# A minibinder against a muconolactone isomerase domain

An arginine stands out from a target helix, just past a loop of three glycines, offering both a charged tip and a long stem to pack against. It belongs to a muconolactone isomerase domain-containing protein from Sphingomonadales, paired here with an 81-residue minibinder. All structures are predictions, and every change in binding is a model's assessment of them, not a measurement.

Target sequence, possibly one domain of the protein: MLYLVKLYADQQALGGGDKRIEIGAGDAAQARLWKAEGRLMGLWRRADCGGAVFVIDAESHEALASDLQALPLFPYLRNIKVTPLLAHPAFPECSKS

Starting binder: GLEDLRKLEKIFEKGDAYMNSMIFAKAANPDKSVEELVRADLEQTEAVIAFLEAEGDEEYEHDIRVLKKNRDAYREYLAQQ

Here is the predicted structure of the unmutated complex.
């Protein structure tokens, strides 16, 4: 099932330095894995303050929670909103990954 | 590599949200240079500023301020290259 995920990262708590770099690189590695598996349908930055929006294919809400927890950034994520998506019957081809 | 990710960290203020996305972008695209990523994002940033200013809606004032801050950081970096 496709899920729309909206989130922010707590930039103050995240800080800078080598830890920030390691987290970013680890997040990128995880997202590359999802992309290679055909599960990452889209990824955007929020223009308003450095949050992200993405669409991901996951088996369930619980599987998605595990996917998010695999991100090194996870302890700093805030205001996570998840919306399950259904195919729109007008253009069912638009729901394929 | 790691040196390129540190270049990106230096472009932004500590705790800047766009630093996070640019570090992510460089790590996900090891074959793209920092300068290439910055030039592409600057072009998009300038286009979005122009579009939102043309809309004239006060709702976008905060977004425009954030975008201009990032635009200026990118311009400063490129001027030193």
């Amino acid at each position: 099932m496709l899920y729309l995920v909206k989130l922010y990262a707590d930039q103050q708590a995240l800080g800078g330095g080598d830890k920030r770099i390691e987290i970013g690189a680890g997040d990128a590695a995880q997202a590359r894995l999802w992309k290679a598996e055909g599960r990452l349908m889209g990824l955007w930055r929020r223009a308003d303050c450095g949050g992200a929006v993405f669409v991901i294919d996951a088996e369930s809400h619980e599987a998605l929670a595990s996917d998010l927890q695999a991100l090194p950034l996870f302890p700093y994520l805030r205001n996570i909103k998840v919306t399950p998506l259904l195919a729109h019957p007008a253009f069912p081809e638009c729901s394929k990954s | 590599g790691l040196e390129d990710l540190r270049k990106l960290e230096k472009i932004f203020e500590k705790g800047d949200a766009y630093m996070n996305s640019m570090i992510f972008a460089k790590a996900a695209n090891p074959d793209k240079s920092v300068e290439e990523l910055v030039r592409a994002d600057l072009e998009q940033t300038e286009a979005v500023i122009a579009f939102l200013e043309a809309e004239g809606d006060e709702e976008y004032e905060h977004d425009i301020r954030v975008l201009k801050k990032n635009r200026d950081a990118y311009r400063e970096y490129l001027a030193q290259q």

That arginine is target Arg20. The binder's second helix lies along the target helix carrying it, while its first helix meets target Asp18 and Ile21 and its third reaches target Arg45. Every edit is in the binder, and each variant is made from, and compared with, the best design so far.

## Along the target helix

The first variant has tyrosine in place of Asn20, which only grazes target Ala9, Gln11, Leu14, Arg20 and Leu73. Computed binding goes up, and the edit is kept. The tyrosine lies against target Leu14, Gly24, Asp27 and Leu73 and hydrogen-bonds to that aspartate, apparently filling a hollow that asparagine is too short to occupy.

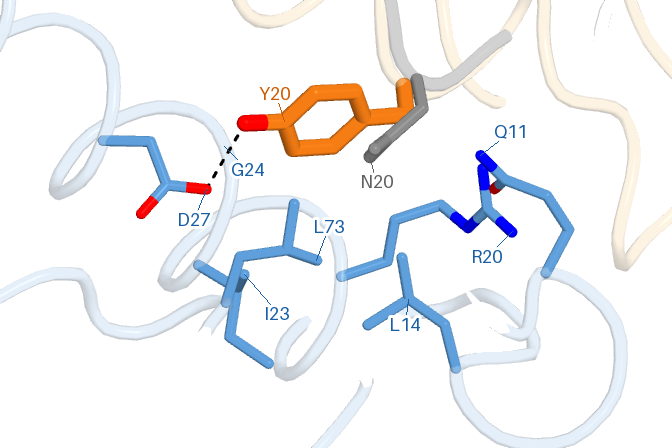
Tyrosine (orange) in place of Asn20 (gray), with target residues in blue, including Leu14, Gly24, Asp27 and Leu73. Dashes in these pictures mark polar contacts in a single prediction; only those that persist from model to model count as bonds in the text.

Next comes leucine in place of Ala28, whose methyl rests on target Arg32. This variant scores below the best design so far. Leucine reaches target Ala28 as well as Arg32, and the backbone of binder Ala27 gains a hydrogen bond to that arginine. However, packing on target Leu14 and Ala25 is lost, suggesting that the extra bulk shifts the helix.

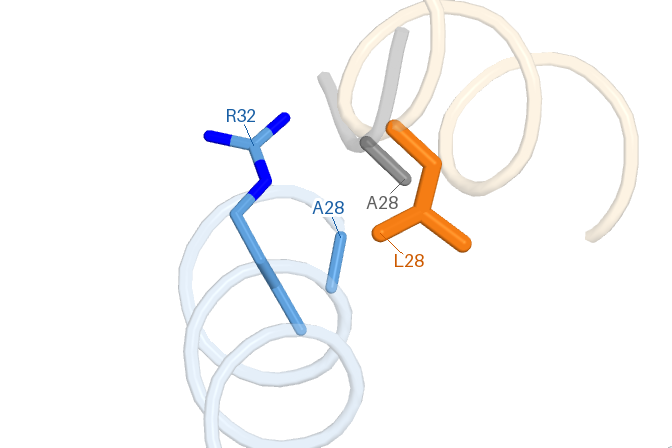
Leucine in place of binder Ala28, beside target Ala28 and Arg32.

Valine in place of Phe24 removes a ring that sits against target Asp27, Ala28, Ala31 and Leu43. The result is a poorer predicted binder. Valine touches only target Gly24 and Ala28, and neighboring contacts rearrange. It seems too short to reach the hydrophobic surface of target Ala31 and Leu43.

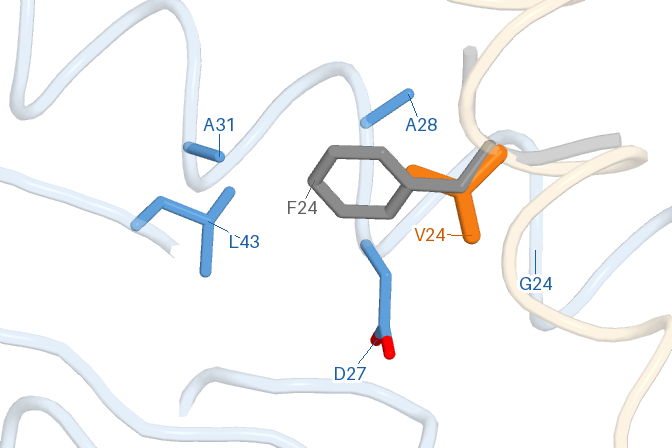
Valine in place of Phe24, with target Gly24, Asp27, Ala28, Ala31 and Leu43.

One variant combines aspartate in place of Ala28, next to target Arg32, with isoleucine in place of Val66, which touches target Cys49. Computed binding goes down sharply, and the binder can no longer be placed reliably. An acid near an arginine is evidently no guarantee, though either edit could be responsible.

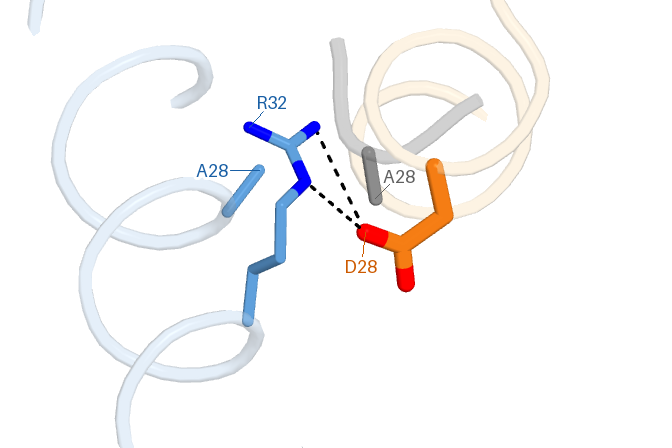
Aspartate in place of binder Ala28, with target Ala28 and Arg32.

## Between target Arg20 and Arg45

Glycine in place of Met19, which leans on target Arg20, comes with leucine in place of Ala25, which has no consistent target contact. The variant scores about level with the best design so far and is not kept. Glycine hardly meets the arginine, which now forms a salt bridge with binder Glu9, and the leucine finds no steady partner. Lost packing on target Leu14, Arg32 and Arg45 may offset the gain.

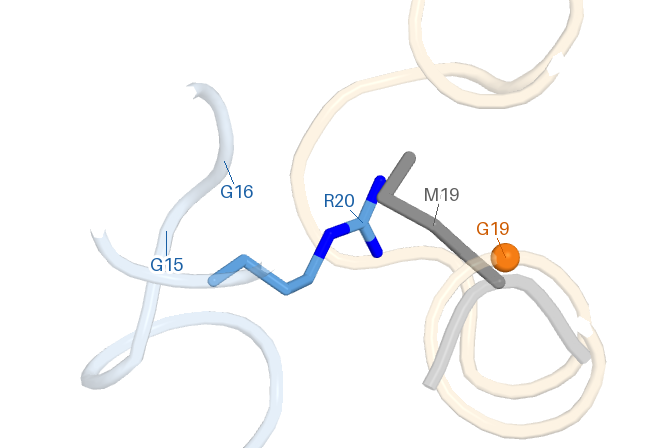
Glycine in place of Met19, near target Gly15, Gly16 and Arg20.

With arginine in place of Ser21, a small residue lying against target Arg45, the design is a far poorer predicted binder. No dependable arrangement emerges, plausibly because a long cationic side chain crowds and repels the target's own.

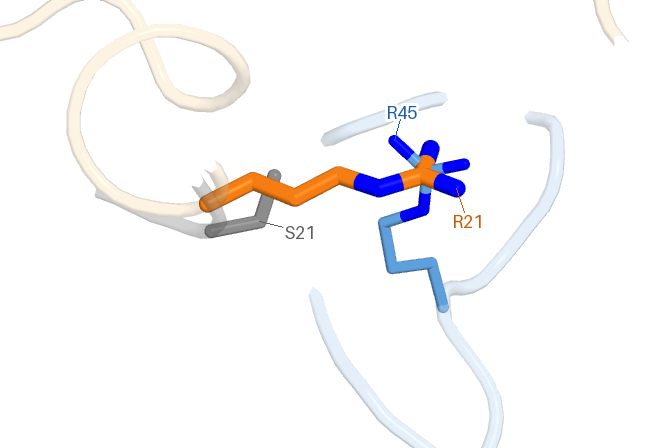
Arginine in place of Ser21, overlaid on the earlier design's pose beside target Arg45.

## The patch around target Ala31 and Leu43

Histidine in place of Phe24 offers a different ring to target Asp27, Ala28, Ala31 and Leu43. The edit is computed to be strongly unfavorable, leaving the pose uncertain. Burying polar ring nitrogens on this largely hydrocarbon patch is probably costly.

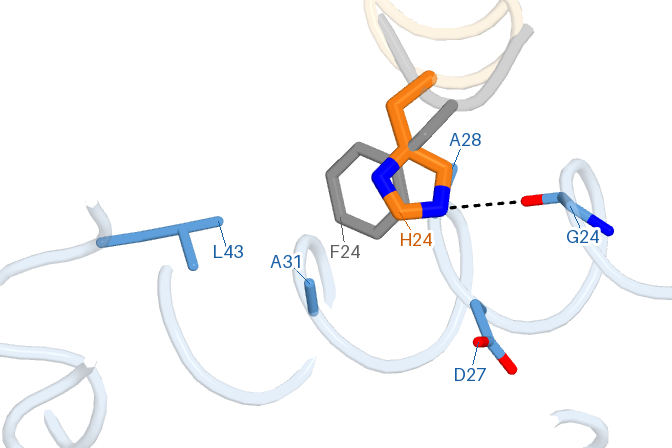
Histidine in place of Phe24, with target Asp27, Ala28, Ala31 and Leu43.

Tyrosine in place of Phe24, on that same patch, is paired with tyrosine in place of Asp16, whose backbone hydrogen-bonds to target Arg20. Together they score far below the best design so far, with no well-defined complex. The added hydroxyl at position 24 may lack room or a partner, but the loop edit could equally be at fault.

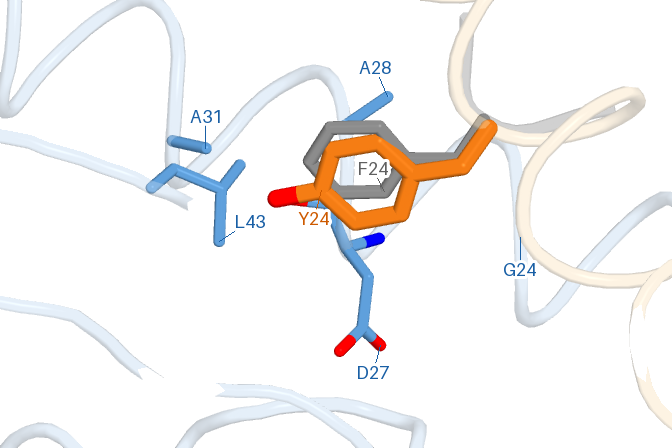
Tyrosine in place of Phe24, with target Asp27, Ala28, Ala31 and Leu43.

## Around the target's arginines

Another variant has phenylalanine in place of Met19, against target Arg20, and phenylalanine in place of Gln44, which skims target Arg45. Computed binding goes down. The pose is too uncertain to show which ring causes the trouble.

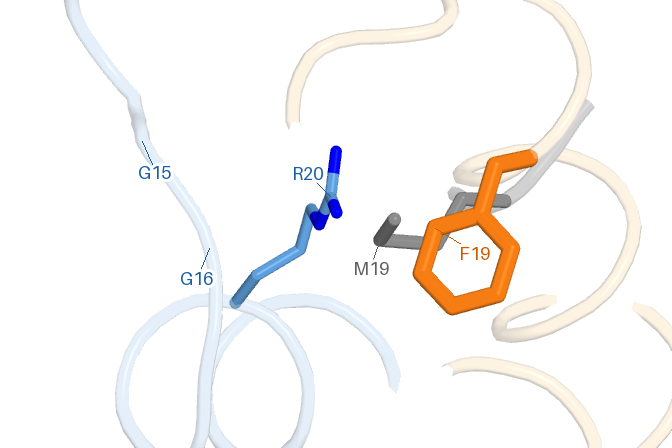
Phenylalanine in place of Met19, near target Gly15, Gly16 and Arg20.

Glycine in place of Met19, removing the side chain on target Arg20, now accompanies glutamate in place of Pro30, a loop residue just brushing target Arg32. The pair is computed to be highly unfavorable and gives no trustworthy pose. Since the glycine is tolerated in the earlier pairing, suspicion falls on losing proline's rigidity or adding a charge there.

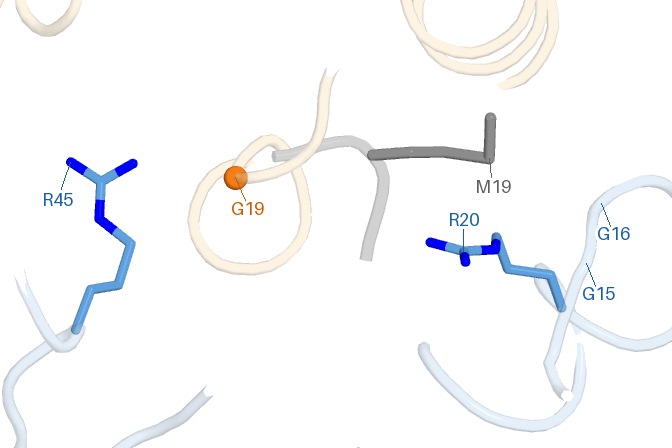
Glycine in place of Met19, overlaid on the earlier design's pose with target Gly15, Gly16, Arg20 and Arg45.

Lysine in place of Ile23 changes a residue nestled among target Arg20, Ile21 and Gly24. Computed binding goes down steeply, and the model cannot settle on a complex. The likely cost is putting a charge into close nonpolar packing, right beside an arginine.

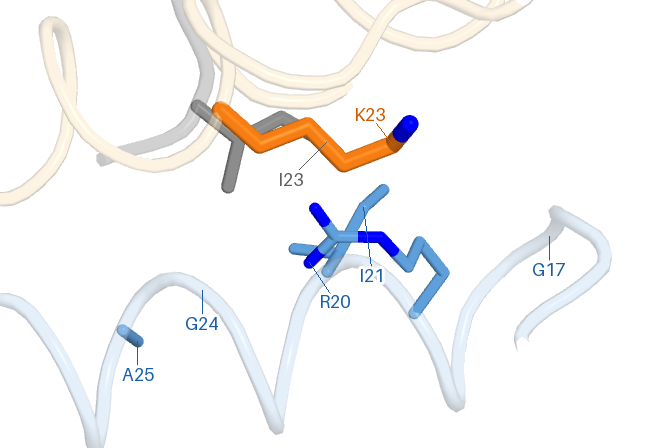
Lysine in place of Ile23, with target Arg20, Ile21 and Gly24.

Glycine in place of Met19, again at target Arg20, is next joined by lysine in place of Ala54, which has no steady contact with the target. This variant scores far above the best design so far, and both edits are carried forward. Neither new residue makes substantial contact, but binder Glu9 gains packing on target Gly16 and a salt bridge to target Arg20, which also hydrogen-bonds to the backbone of binder Glu13.

Removing methionine may free the arginine to reach these partners. Yet the same salt bridge appears in the variant with leucine at position 25, without a net gain, so the contacts explain this result only partly and neither edit can take sole credit.

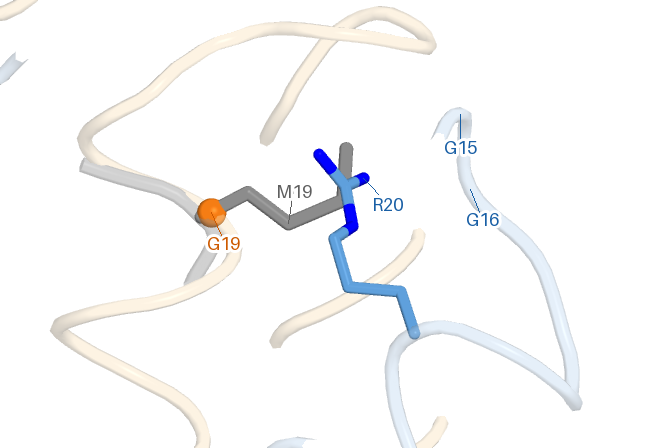
Glycine in place of Met19, with target Gly15, Gly16 and Arg20.

Glutamate in place of Gln44, at the fringe of target Arg45, is computed to be unfavorable. A salt bridge to that arginine does form, but the binder's loop loses backbone hydrogen bonds to target Gly15 and Arg20, and binder Ile23 slips off the latter. An exposed ion pair probably cannot repay those losses.

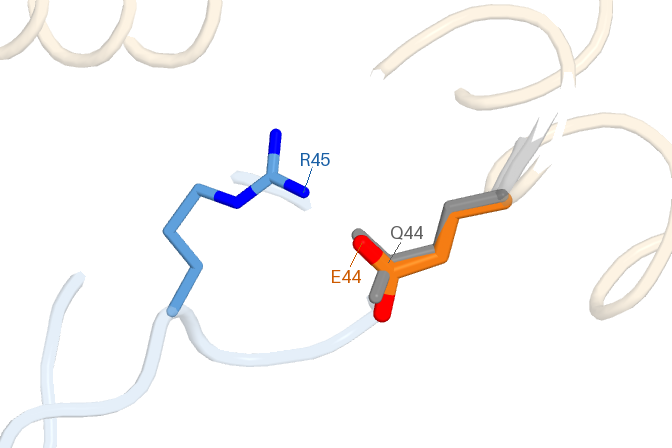
Glutamate in place of Gln44, beside target Arg45.

## The face of the binder's second helix

Arginine in place of Ile23, which contacts target Arg20, Ile21 and Gly24, makes a much poorer predicted binder with no reliable pose. As with lysine, a long, positive side chain seems ill suited to this spot.

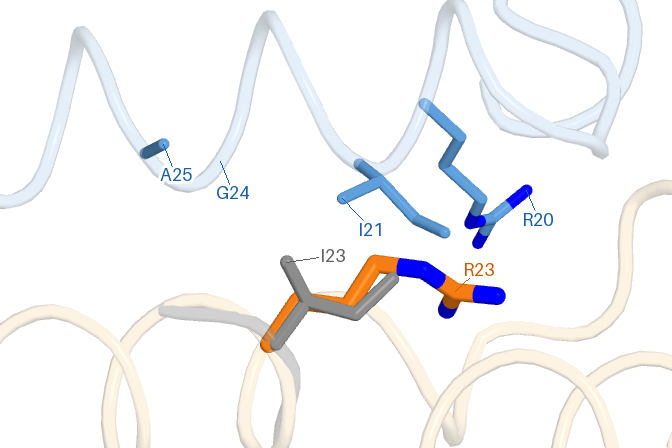
Arginine in place of Ile23, with target Arg20, Ile21, Gly24 and Ala25.

Leucine in place of Phe24, the ring reaching target Ala31 and Leu43, comes with aspartate in place of Pro30, at the edge of target Arg32. The variant scores far below the best design so far, and its placement is unresolved. Both positions have fared badly in other variants, so either edit may contribute.

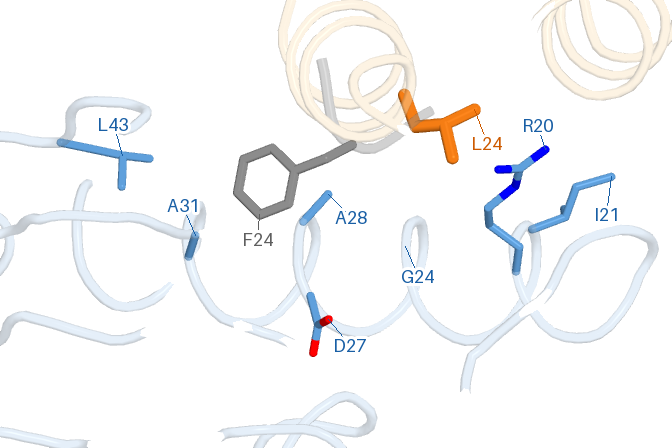
Leucine in place of Phe24, overlaid on the earlier design's pose with target Asp27, Ala28, Ala31 and Leu43.

With lysine in place of Ala28, against target Arg32, computed binding goes down a long way. There is no credible pose to inspect, but crowding and charge repulsion are reasonable guesses.

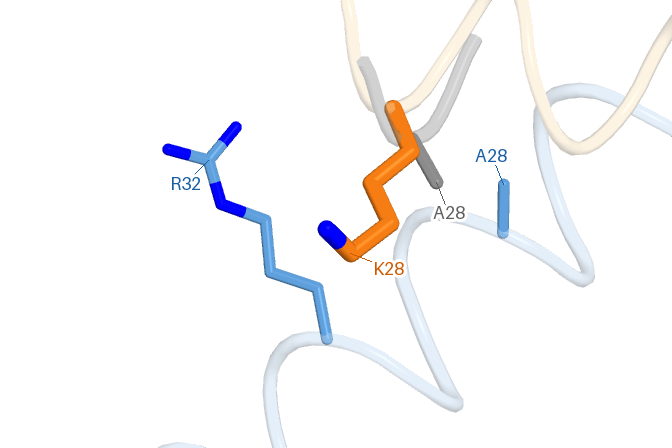
Lysine in place of binder Ala28, with target Ala28 and Arg32.

Asparagine in place of Ala28, again at target Arg32, is combined with serine in place of Asp41, the salt-bridge partner of target Arg45. This is a poorer predicted binder. Asparagine leaves its arginine to touch target Ala28 and hydrogen-bond to its backbone, while serine keeps only a hydrogen bond to target Arg45. Binder Glu9 also loses its hold on the target's glycine loop. Any of these losses could matter.

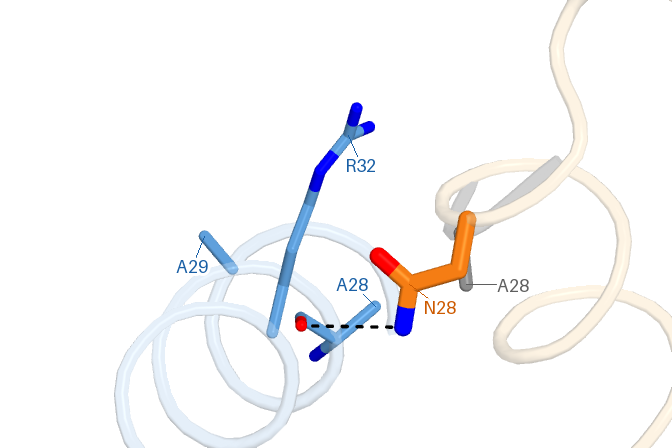
Asparagine in place of binder Ala28, with target Ala28, Ala29 and Arg32.

## Beside target Cys49

Glycine in place of Tyr18 removes a ring that by now rests on target Cys49. The edit is computed to be favorable and is kept. Glycine scarcely reaches the cysteine, and binder Ala17 loses contact with target Gln11, so the contacts do not explain the gain. Perhaps the backbone turns more easily into the second helix.

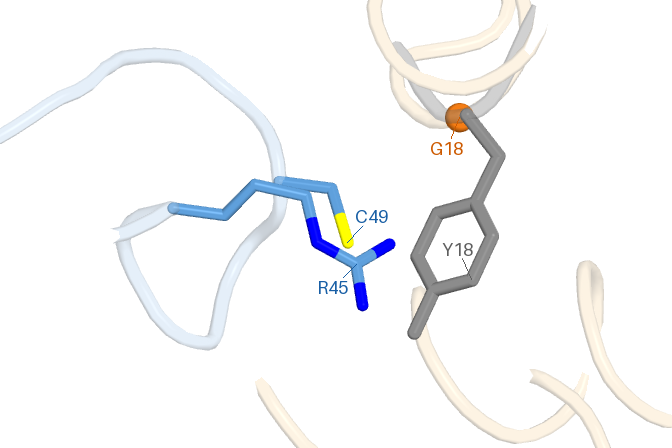
Glycine in place of Tyr18, with target Arg45 and Cys49.

Glycine in place of Ala17 removes a methyl that also touches target Cys49. Computed binding goes down. That contact fades, and although binder Val66 now meets the cysteine, the loop's backbone hydrogen bonds to target Gly15 and Arg20 disappear. Three consecutive glycines may leave this stretch too loose.

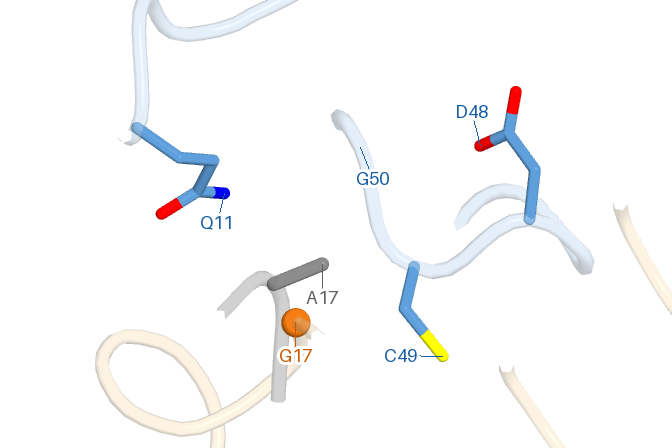
Glycine in place of Ala17, with target Gln11, Asp48, Cys49 and Gly50.

## The whole interface

The best design overall has glycine in place of both Tyr18 and Met19, tyrosine in place of Asn20 and lysine in place of Ala54. It is a far better predicted binder than the start, with a confidently modelled interface.

Final binder: GLEDLRKLEKIFEKGDAGGYSMIFAKAANPDKSVEELVRADLEQTEAVIAFLEKEGDEEYEHDIRVLKKNRDAYREYLAQQ

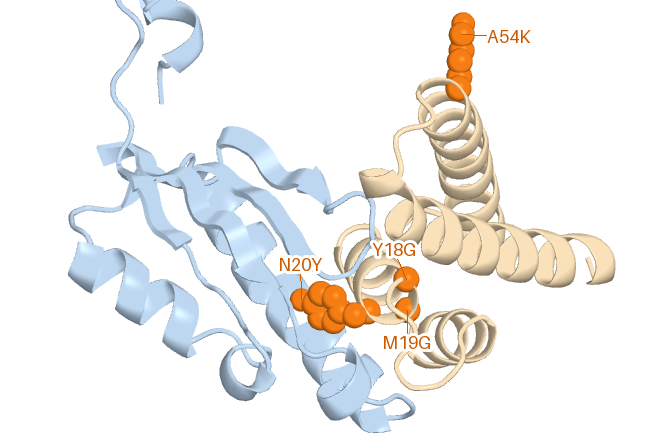
The final complex, with the target pale blue, the binder pale orange and side chains that differ from the start as orange spheres.

The predictions favor a hydrophobic face on the binder's second helix. Tyr20 fills the space by target Leu14 and Leu73 and hydrogen-bonds to target Asp27, binder Ile23 covers target Ile21 and Gly24, and binder Phe24 reaches target Ala31 and Leu43. Small residues appear to suit binder positions 21 and 28, facing target Arg45 and Arg32.

Around that core, the favored design pairs binder Arg6, Glu9 and Asp41 with target Asp18, Arg20 and Arg45, respectively, and offers loop backbone to target Gly15 and Arg20. Glycine is favored at binder position 18 and can work at 19, depending on the accompanying edit, while 17 does better as alanine. The predictions argue against long positive side chains at 21, 23 or 28, a smaller or more polar residue at 24, and a new salt bridge that comes at the expense of the loop's hydrogen bonds.